A lysine on one strand, flanked by hydrophobic side chains, is the landmark of this site on an IrrE N-terminal-like domain-containing protein from Oscillospiraceae.

Target: MQLNQSISIVDRVKKVIKRAGSREPEDIAEQLGITIMPVAFSNQKGVYKVIERNRFIFIKEDLCPELRKIVLLHEIGHDVLHRGEAKIFREFNIFDMKNNRMEYEANSFAAEVALPDEEILEYIYEGCDIGVIAKSMYSDINLVALKVANFDKVE

Starting binder: MSERNRVKIENLSDDVQEFLHRVLGVDVDEEIDEDSLSPEQLAEIERIIDREILSTPPARRRIQRLTGL

In silico complex, binder last:
């Protein structure tokens, strides 16, 4: 049922942003009690782990700022939405949503935090395509596409 | 049916890719379902990932400080 899904991700994002007073991943992680640490990963972009009751996000140290933000928000999404579902592989396909529900939900969380409704609506009213929106908002075209698709469904 | 945590092997660390190739014969262009792995195989993958994390000295020191390990 559509109302129940709206209660899940969009409402969770509103609460998370309100409590943190920020859309920035570092501020959100601080408020949630998550420790962010850069790591010299070879391929993996990030991983959310709980070690001895401490929550960590280990993030690939050489990501560009735009991708780093999206990956951090994706991993925060797993903390908020999927805490207790300790799957090793859940964070590896950040833009490949055909894999499973959990990856889709984490990407949707990231999109809702990174791409505020009011900013997206301004570009849509101007007739901009998703490529122009992604460039203008310093974001990823796949994340914008997801945001627009989910926005139309809710709106 | 296990559509739950499929992952593209190319996104995993080189050492995890090598492990999976050795134990399952899978190649980098394939996908794998986490639920198809034995508990022992999952534990080894987790140890490989942990070793990669711990190979970054600031991360290792922070983990030790916060957890006492």
């Amino acid at each position: 049922m559509q109302l129940n899904q709206s209660i899940s991700i969009v409402d969770r994002v509103k609460k998370v942003i309100k409590r943190a007073g920020s859309r920035e991943p570092e501020d959100i992680a601080e408020q949630l009690g998550i420790t962010i640490m850069p790591v010299a990963f070879s391929n993996q972009k990030g991983v959310y782990k709980v070690i001895e009751r401490n929550r960590f996000i280990f993030i690939k140290e050489d990501l560009c700022p735009e991708l780093r933000k999206i990956v951090l928000l994706h991993e925060i999404g797993h903390d908020v939405l999927h805490r207790g579902e300790a799957k090793i592989f859940r964070e590896f396909n950040i833009f490949d949503m055909k894999n499973n529900r959990m990856e889709y939900e984490a990407n949707s969380f990231a999109a809702e935090v990174a791409l505020p409704d009011e900013e997206i609506l301004e570009y849509i009213y101007e007739g901009c395509d998703i490529g122009v929106i992604a460039k203008s908002m310093y974001s990823d075209i796949n994340l914008v596409a997801l945001k627009v698709a989910n926005f139309d469904k809710v709106e | 049916m296990s559509e739950r945590n499929r992952v593209k092997i190319e996104n995993l660390s080189d050492d995890v890719q090598e492990f999976l190739h050795r134990v399952l014969g899978v190649d980098v262009d394939e996908e794998i379902d986490e639920d198809s792995l034995s508990p022992e195989q999952l534990a080894e993958i987790e140890r490989i990932i942990d070793r990669e994390i711990l190979s970054t000295p600031p991360a290792r020191r922070r983990i030790q400080r916060l957890t006492g390990l």

That lysine, target K49, forms salt bridges with binder E46 and D50. Every structure and binding effect here, however plausible, is computed rather than measured. Each round mutates the baseline, the best binder so far.

## Round 1

Q: What follows from R6F+V7T+A59L+L69K, spread from the first strand to the tail?

A: The set is expected to reduce affinity. Binder F6 gains backbone hydrogen bonds to target N99 and N100, and K69 pairs with target E52. But T7 shifts from target F92 to E91, and binder T56 loses target V39 and A40, losses that may outweigh the gains.

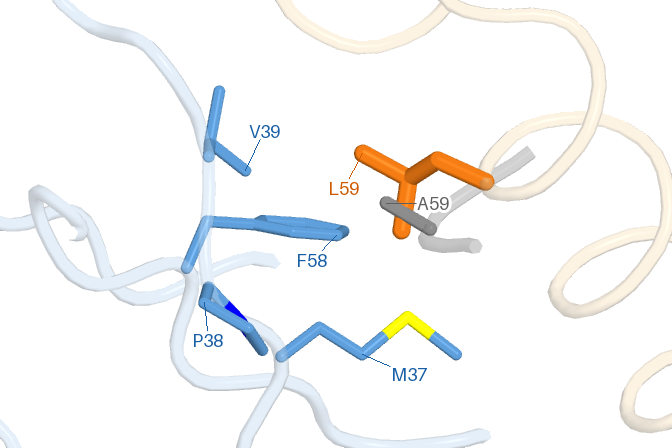
A59L near target M37, V39 and F58, with the old side chain gray, the new one orange and target residues blue. In every panel, a dashed line is a polar contact in that particular model; some don't hold up in repeat predictions, and the text doesn't count them.

## Round 2

Q: How does E34A+L42F+I45V+A59L fare, across a loop and two helices?

A: The predicted effect is negative, and no reliable binding pose emerges. Of these positions only A59 had a firm contact, with target M37, so the contacts leave the cause unclear.

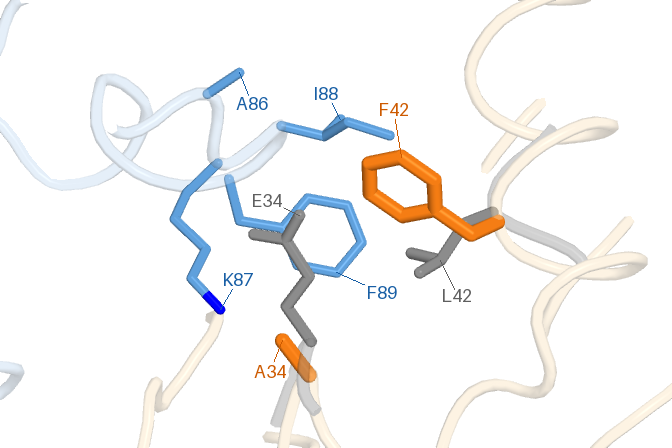
E34A and L42F, overlaid on the earlier pose, near target K87, I88 and F89.

## Round 3

Q: What about E3P+D14H+E52R+A59V, which includes a charge reversal in helix 2?

A: Affinity is expected to fall. Binder R52 still lies against target F41 but loses the glutamate's hydrogen bonds to S42, and H14 gives up the bond to target N43. Those losses may outweigh V59's added contact with target V39.

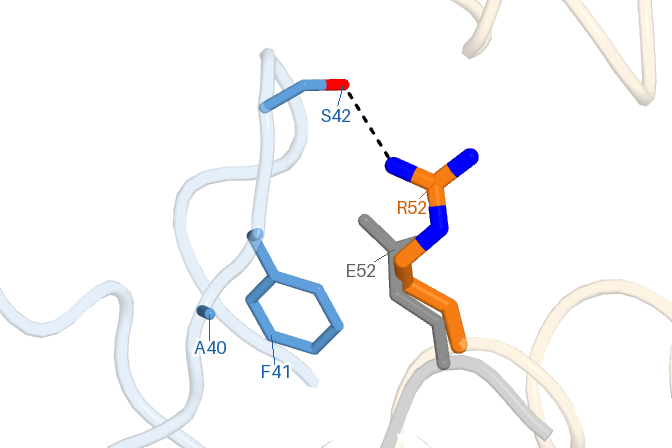
E52R beside target A40, F41 and S42.

## Round 4

Q: What does L66N do in helix 3?

A: It is expected to reduce affinity sharply. The leucine rested on target T35 and F56, its backbone bonded to N54; the variant finds no convincing pose. Asparagine may be too short to cover this patch well.

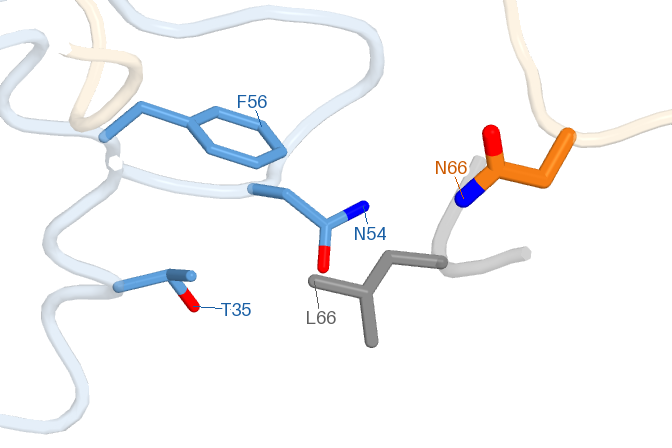
L66N, overlaid on the earlier pose, near target T35, N54 and F56.

## Round 5

Q: Where does V7Q+N11T+P58F+R62N take the binder?

A: The predicted effect is negative, with the pose left uncertain. Binder V7 had packed against target F92, and R62 against M37. Their polar replacements may offer less hydrophobic surface, though no mutation is tested alone.

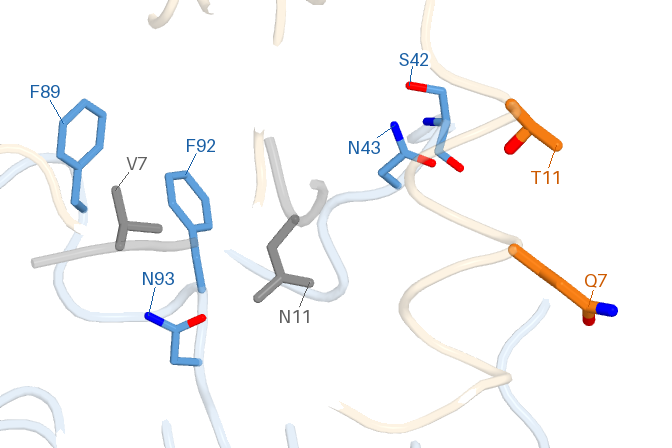
N11T and V7Q, overlaid on the earlier pose, near target N43, F92 and N93.

## Round 6

Q: What comes of the loop mutation D35G?

A: The predicted effect is neutral, and the baseline stays. Neither aspartate nor glycine holds a lasting contact with the target here.

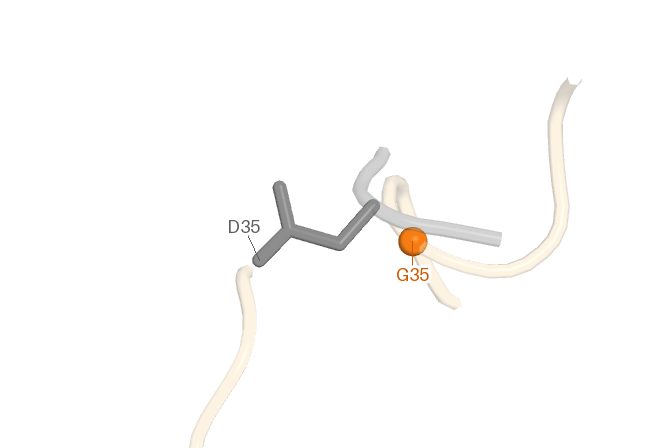
D35G, with the old binder overlaid on the new pose and no target residue close enough to draw.

## Round 7

Q: What happens when L66E puts an acid in helix 3?

A: Expected affinity is essentially unchanged, so leucine stays. Binder E66 keeps target F56 and the backbone bond to N54, while binder R62 picks up target T35. Glutamate's extra methylene, relative to asparagine, may supply enough packing despite the charge.

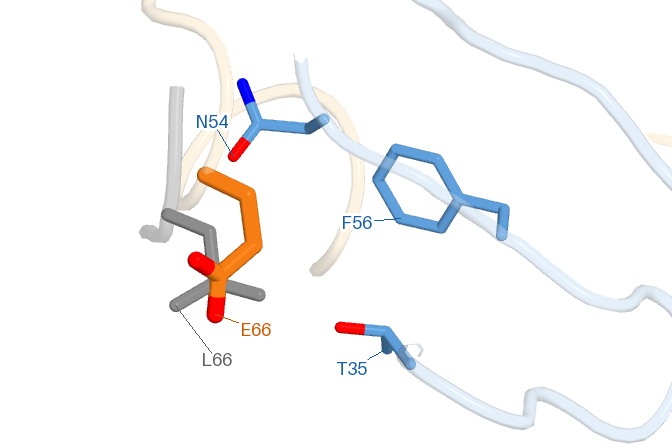
L66E beside target T35, N54 and F56.

## Round 8

Q: How does D14Y play out in helix 1?

A: It is expected to enhance affinity greatly, and becomes the baseline. Aspartate only hydrogen-bonded to target N43; tyrosine keeps a bond and also packs against S42 and N43, so its ring probably adds useful buried surface. Binder R6 and E10 gain backbone bonds too, although helix 3 loses some contacts.

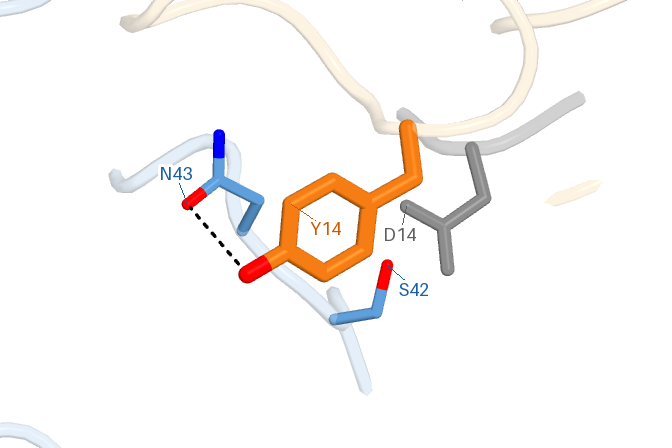
D14Y beside target S42 and N43.

## Round 9

Q: What does A59H bring to helix 3?

A: The predicted effect is strongly negative. Alanine only grazed the target, whereas histidine packs against M37 and P38 and bonds to the P38 backbone. Yet binder T56, R62 and I63 lose target V39, F56 and I51 respectively, suggesting that the ring unsettles the helix's fit.

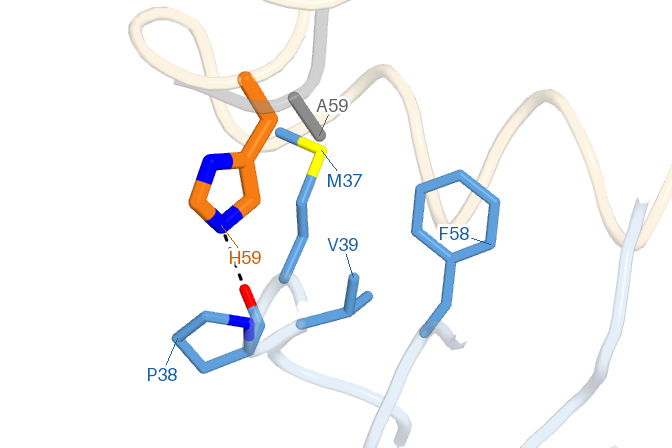
A59H among target M37, P38, V39 and F58.

## Round 10

Q: And E10L, in the loop after the first strand?

A: This mutation is expected to reduce affinity. Its backbone bond to target N43 survives, but binder Y14 loses its own bond to N43 and contacts shuffle along helix 3. The cost may therefore be indirect.

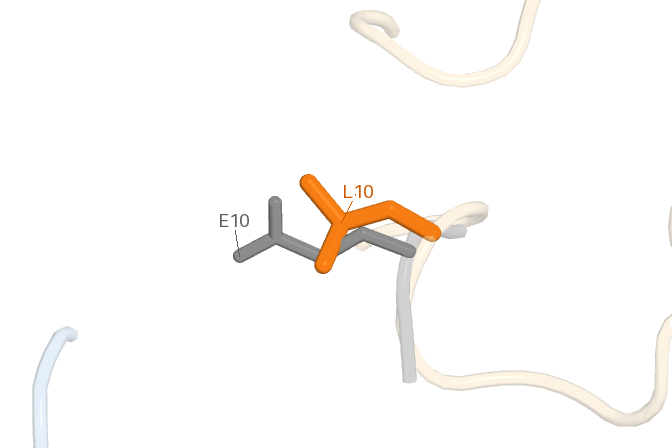
E10L, with no target residue close enough to draw.

## Round 11

Q: What results from N5D+L12N+L42Y+R62Q, in two loops and two helices?

A: A large drop in affinity is expected, and the binder docks differently. Binder position 12 loses target N43 and F89, and position 42 loses I88; Q62 keeps M37 but not F56. Making both leucines more polar may weaken their hold on the target's hydrophobic loop.

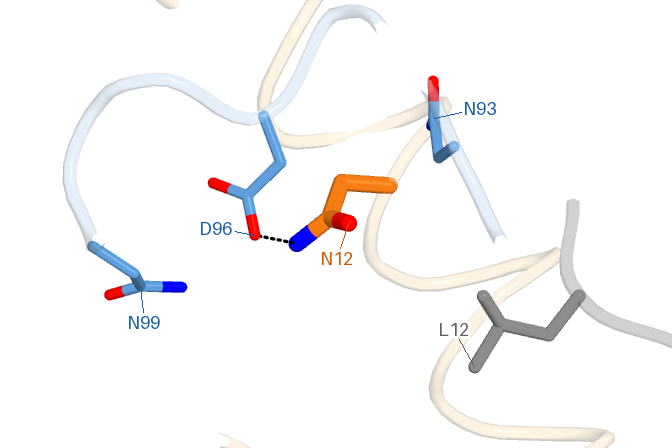
L12N near target N93, D96 and N99, with the old binder overlaid on the new pose.

## Round 12

Q: How about E3P+L42F+I45V+T56V, centred on helix 2 and the following loop?

A: The predicted effect is strongly negative, and no dependable pose remains. Binder L42 and I45 had contacted target I88 and F89, while T56 touched V39 and bonded to the A40 backbone. Valine lacks threonine's hydroxyl, but altered packing could equally be responsible.

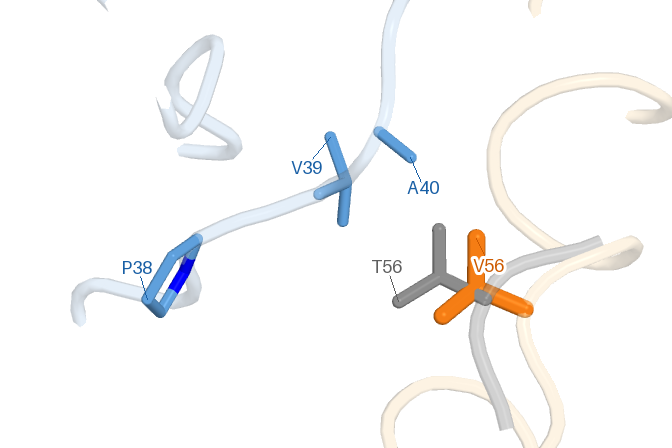
T56V beside target P38, V39 and A40.

## Round 13

Q: What follows from N11G+F19Y+R62E+L66K, in a loop and helices 1 and 3?

A: The set is expected to enhance affinity, and all four join the baseline. Binder E62 packs against target T35 and M37, while K66 covers T35 and F56 and bonds through its backbone to N54. G11 barely reaches the target and Y19 has no stable contact, but binder K8 gains a backbone bond to target E91. E62 and K66, a helical turn apart, might also steady each other, though no single mutation earns the credit.

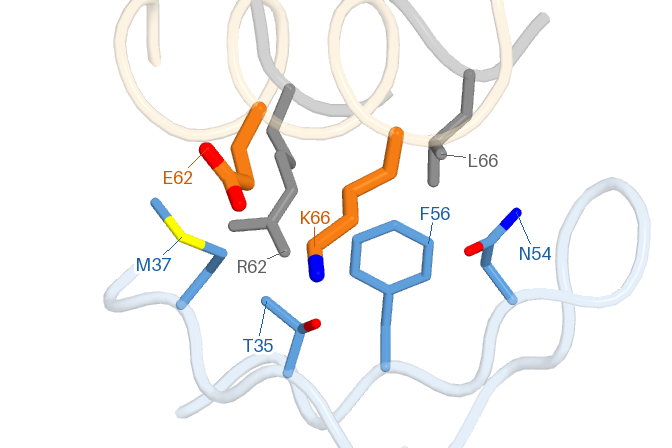
L66K and R62E near target T35, M37, N54 and F56, with the old binder overlaid on the new pose.

## Round 14

Q: What does I49K do in helix 2?

A: Affinity is expected to fall steeply, and the pose becomes uncertain. Isoleucine only brushed target Q44 and I88, which hardly explains this. Lysine may disturb the binder's own packing or bring charge into a sheltered spot.

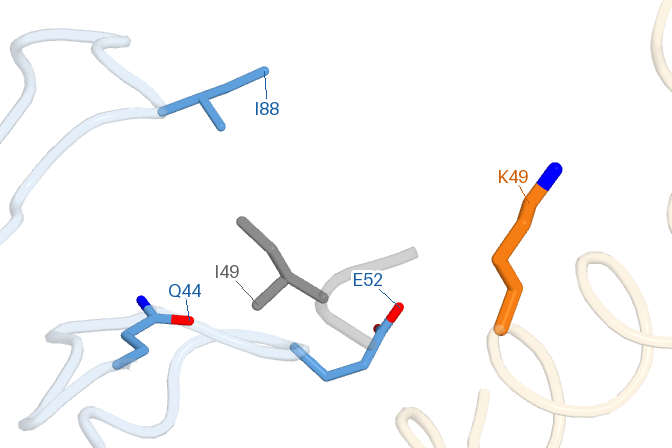
I49K, overlaid on the earlier pose, near target Q44, E52 and I88.

## Round 15

Q: How does K66N fare in helix 3?

A: The predicted effect is negative. Binder N66 keeps target F56 and the N54 backbone bond but loses T35, and binder K8 loses its bond to target E91. Asparagine again seems short for this position, though here the pose survives.

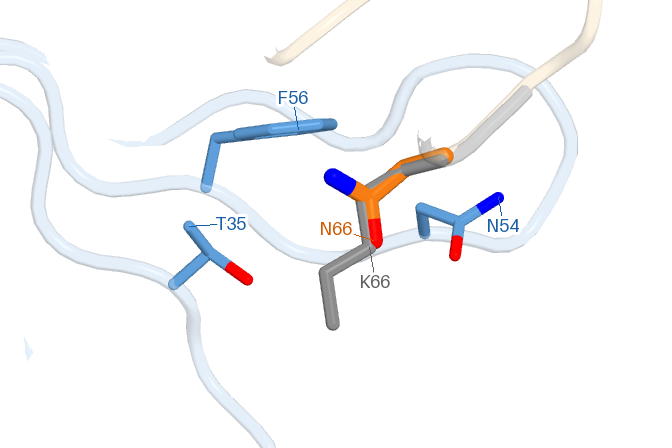
K66N beside target T35, N54 and F56.

## Round 16

Q: What comes of V7N+L20I+A59W+K66H, across the first strand and two helices?

A: The set is expected to reduce affinity greatly, leaving no trustworthy pose. Binder V7 had packed against target F89, A59 against F58, and K66 against T35 and F56. Tryptophan may crowd position 59, but the other mutations could contribute.

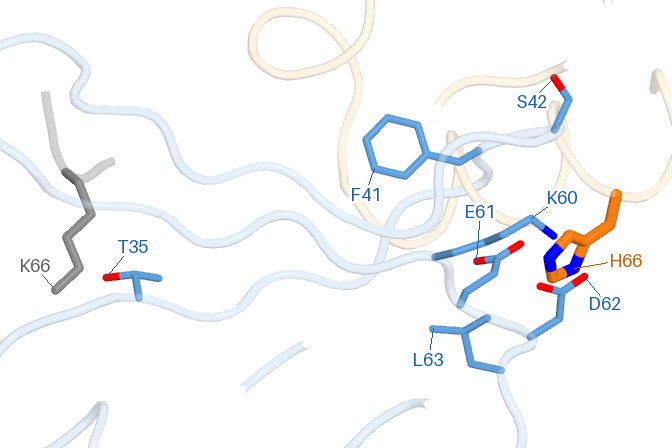
K66H, overlaid on the earlier pose, with target T35, F41, S42 and K60 to L63 drawn.

## What the target wants

The best design carries N11G+D14Y+F19Y+R62E+L66K and is predicted to bind far better than the start, with a confidently modelled interface.

Final binder: MSERNRVKIEGLSYDVQEYLHRVLGVDVDEEIDEDSLSPEQLAEIERIIDREILSTPPARREIQRKTGL

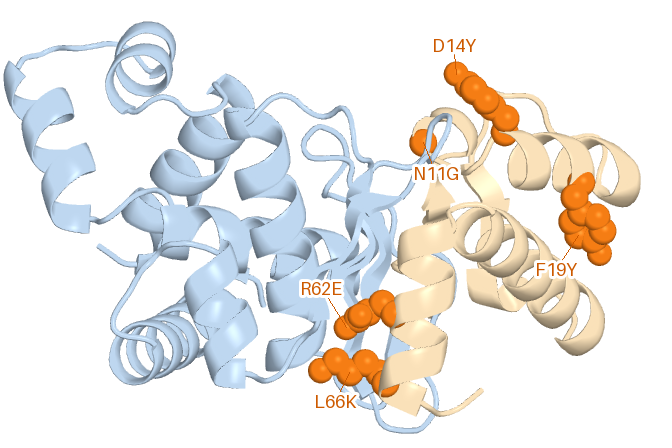
The final complex, with the target pale blue, the binder pale orange and side chains that differ from the start as orange spheres.

The predictions most clearly favor tyrosine at binder position 14, packing and hydrogen-bonding at target N43. They favor a small residue at 59 and a longer side chain, charged or not, at 66 over target F56.

The modelled interface also rests on positions never varied alone. Binder V7, L12, I32, L37 and I45 surround target F89, L42 meets I88, and I53 and I63 cover F41, I51, F56 and F58, all with aliphatic side chains. Binder E46 and D50 pair with target K49, while E52 and T56 hydrogen-bond to target S42 and A40.

The predictions argue against leucine at binder position 10, lysine at 49, histidine at 59 and asparagine at 66. Mutation sets that enlarge A59 or put polar residues at V7 or L12 are also disfavored, with the blame less certain.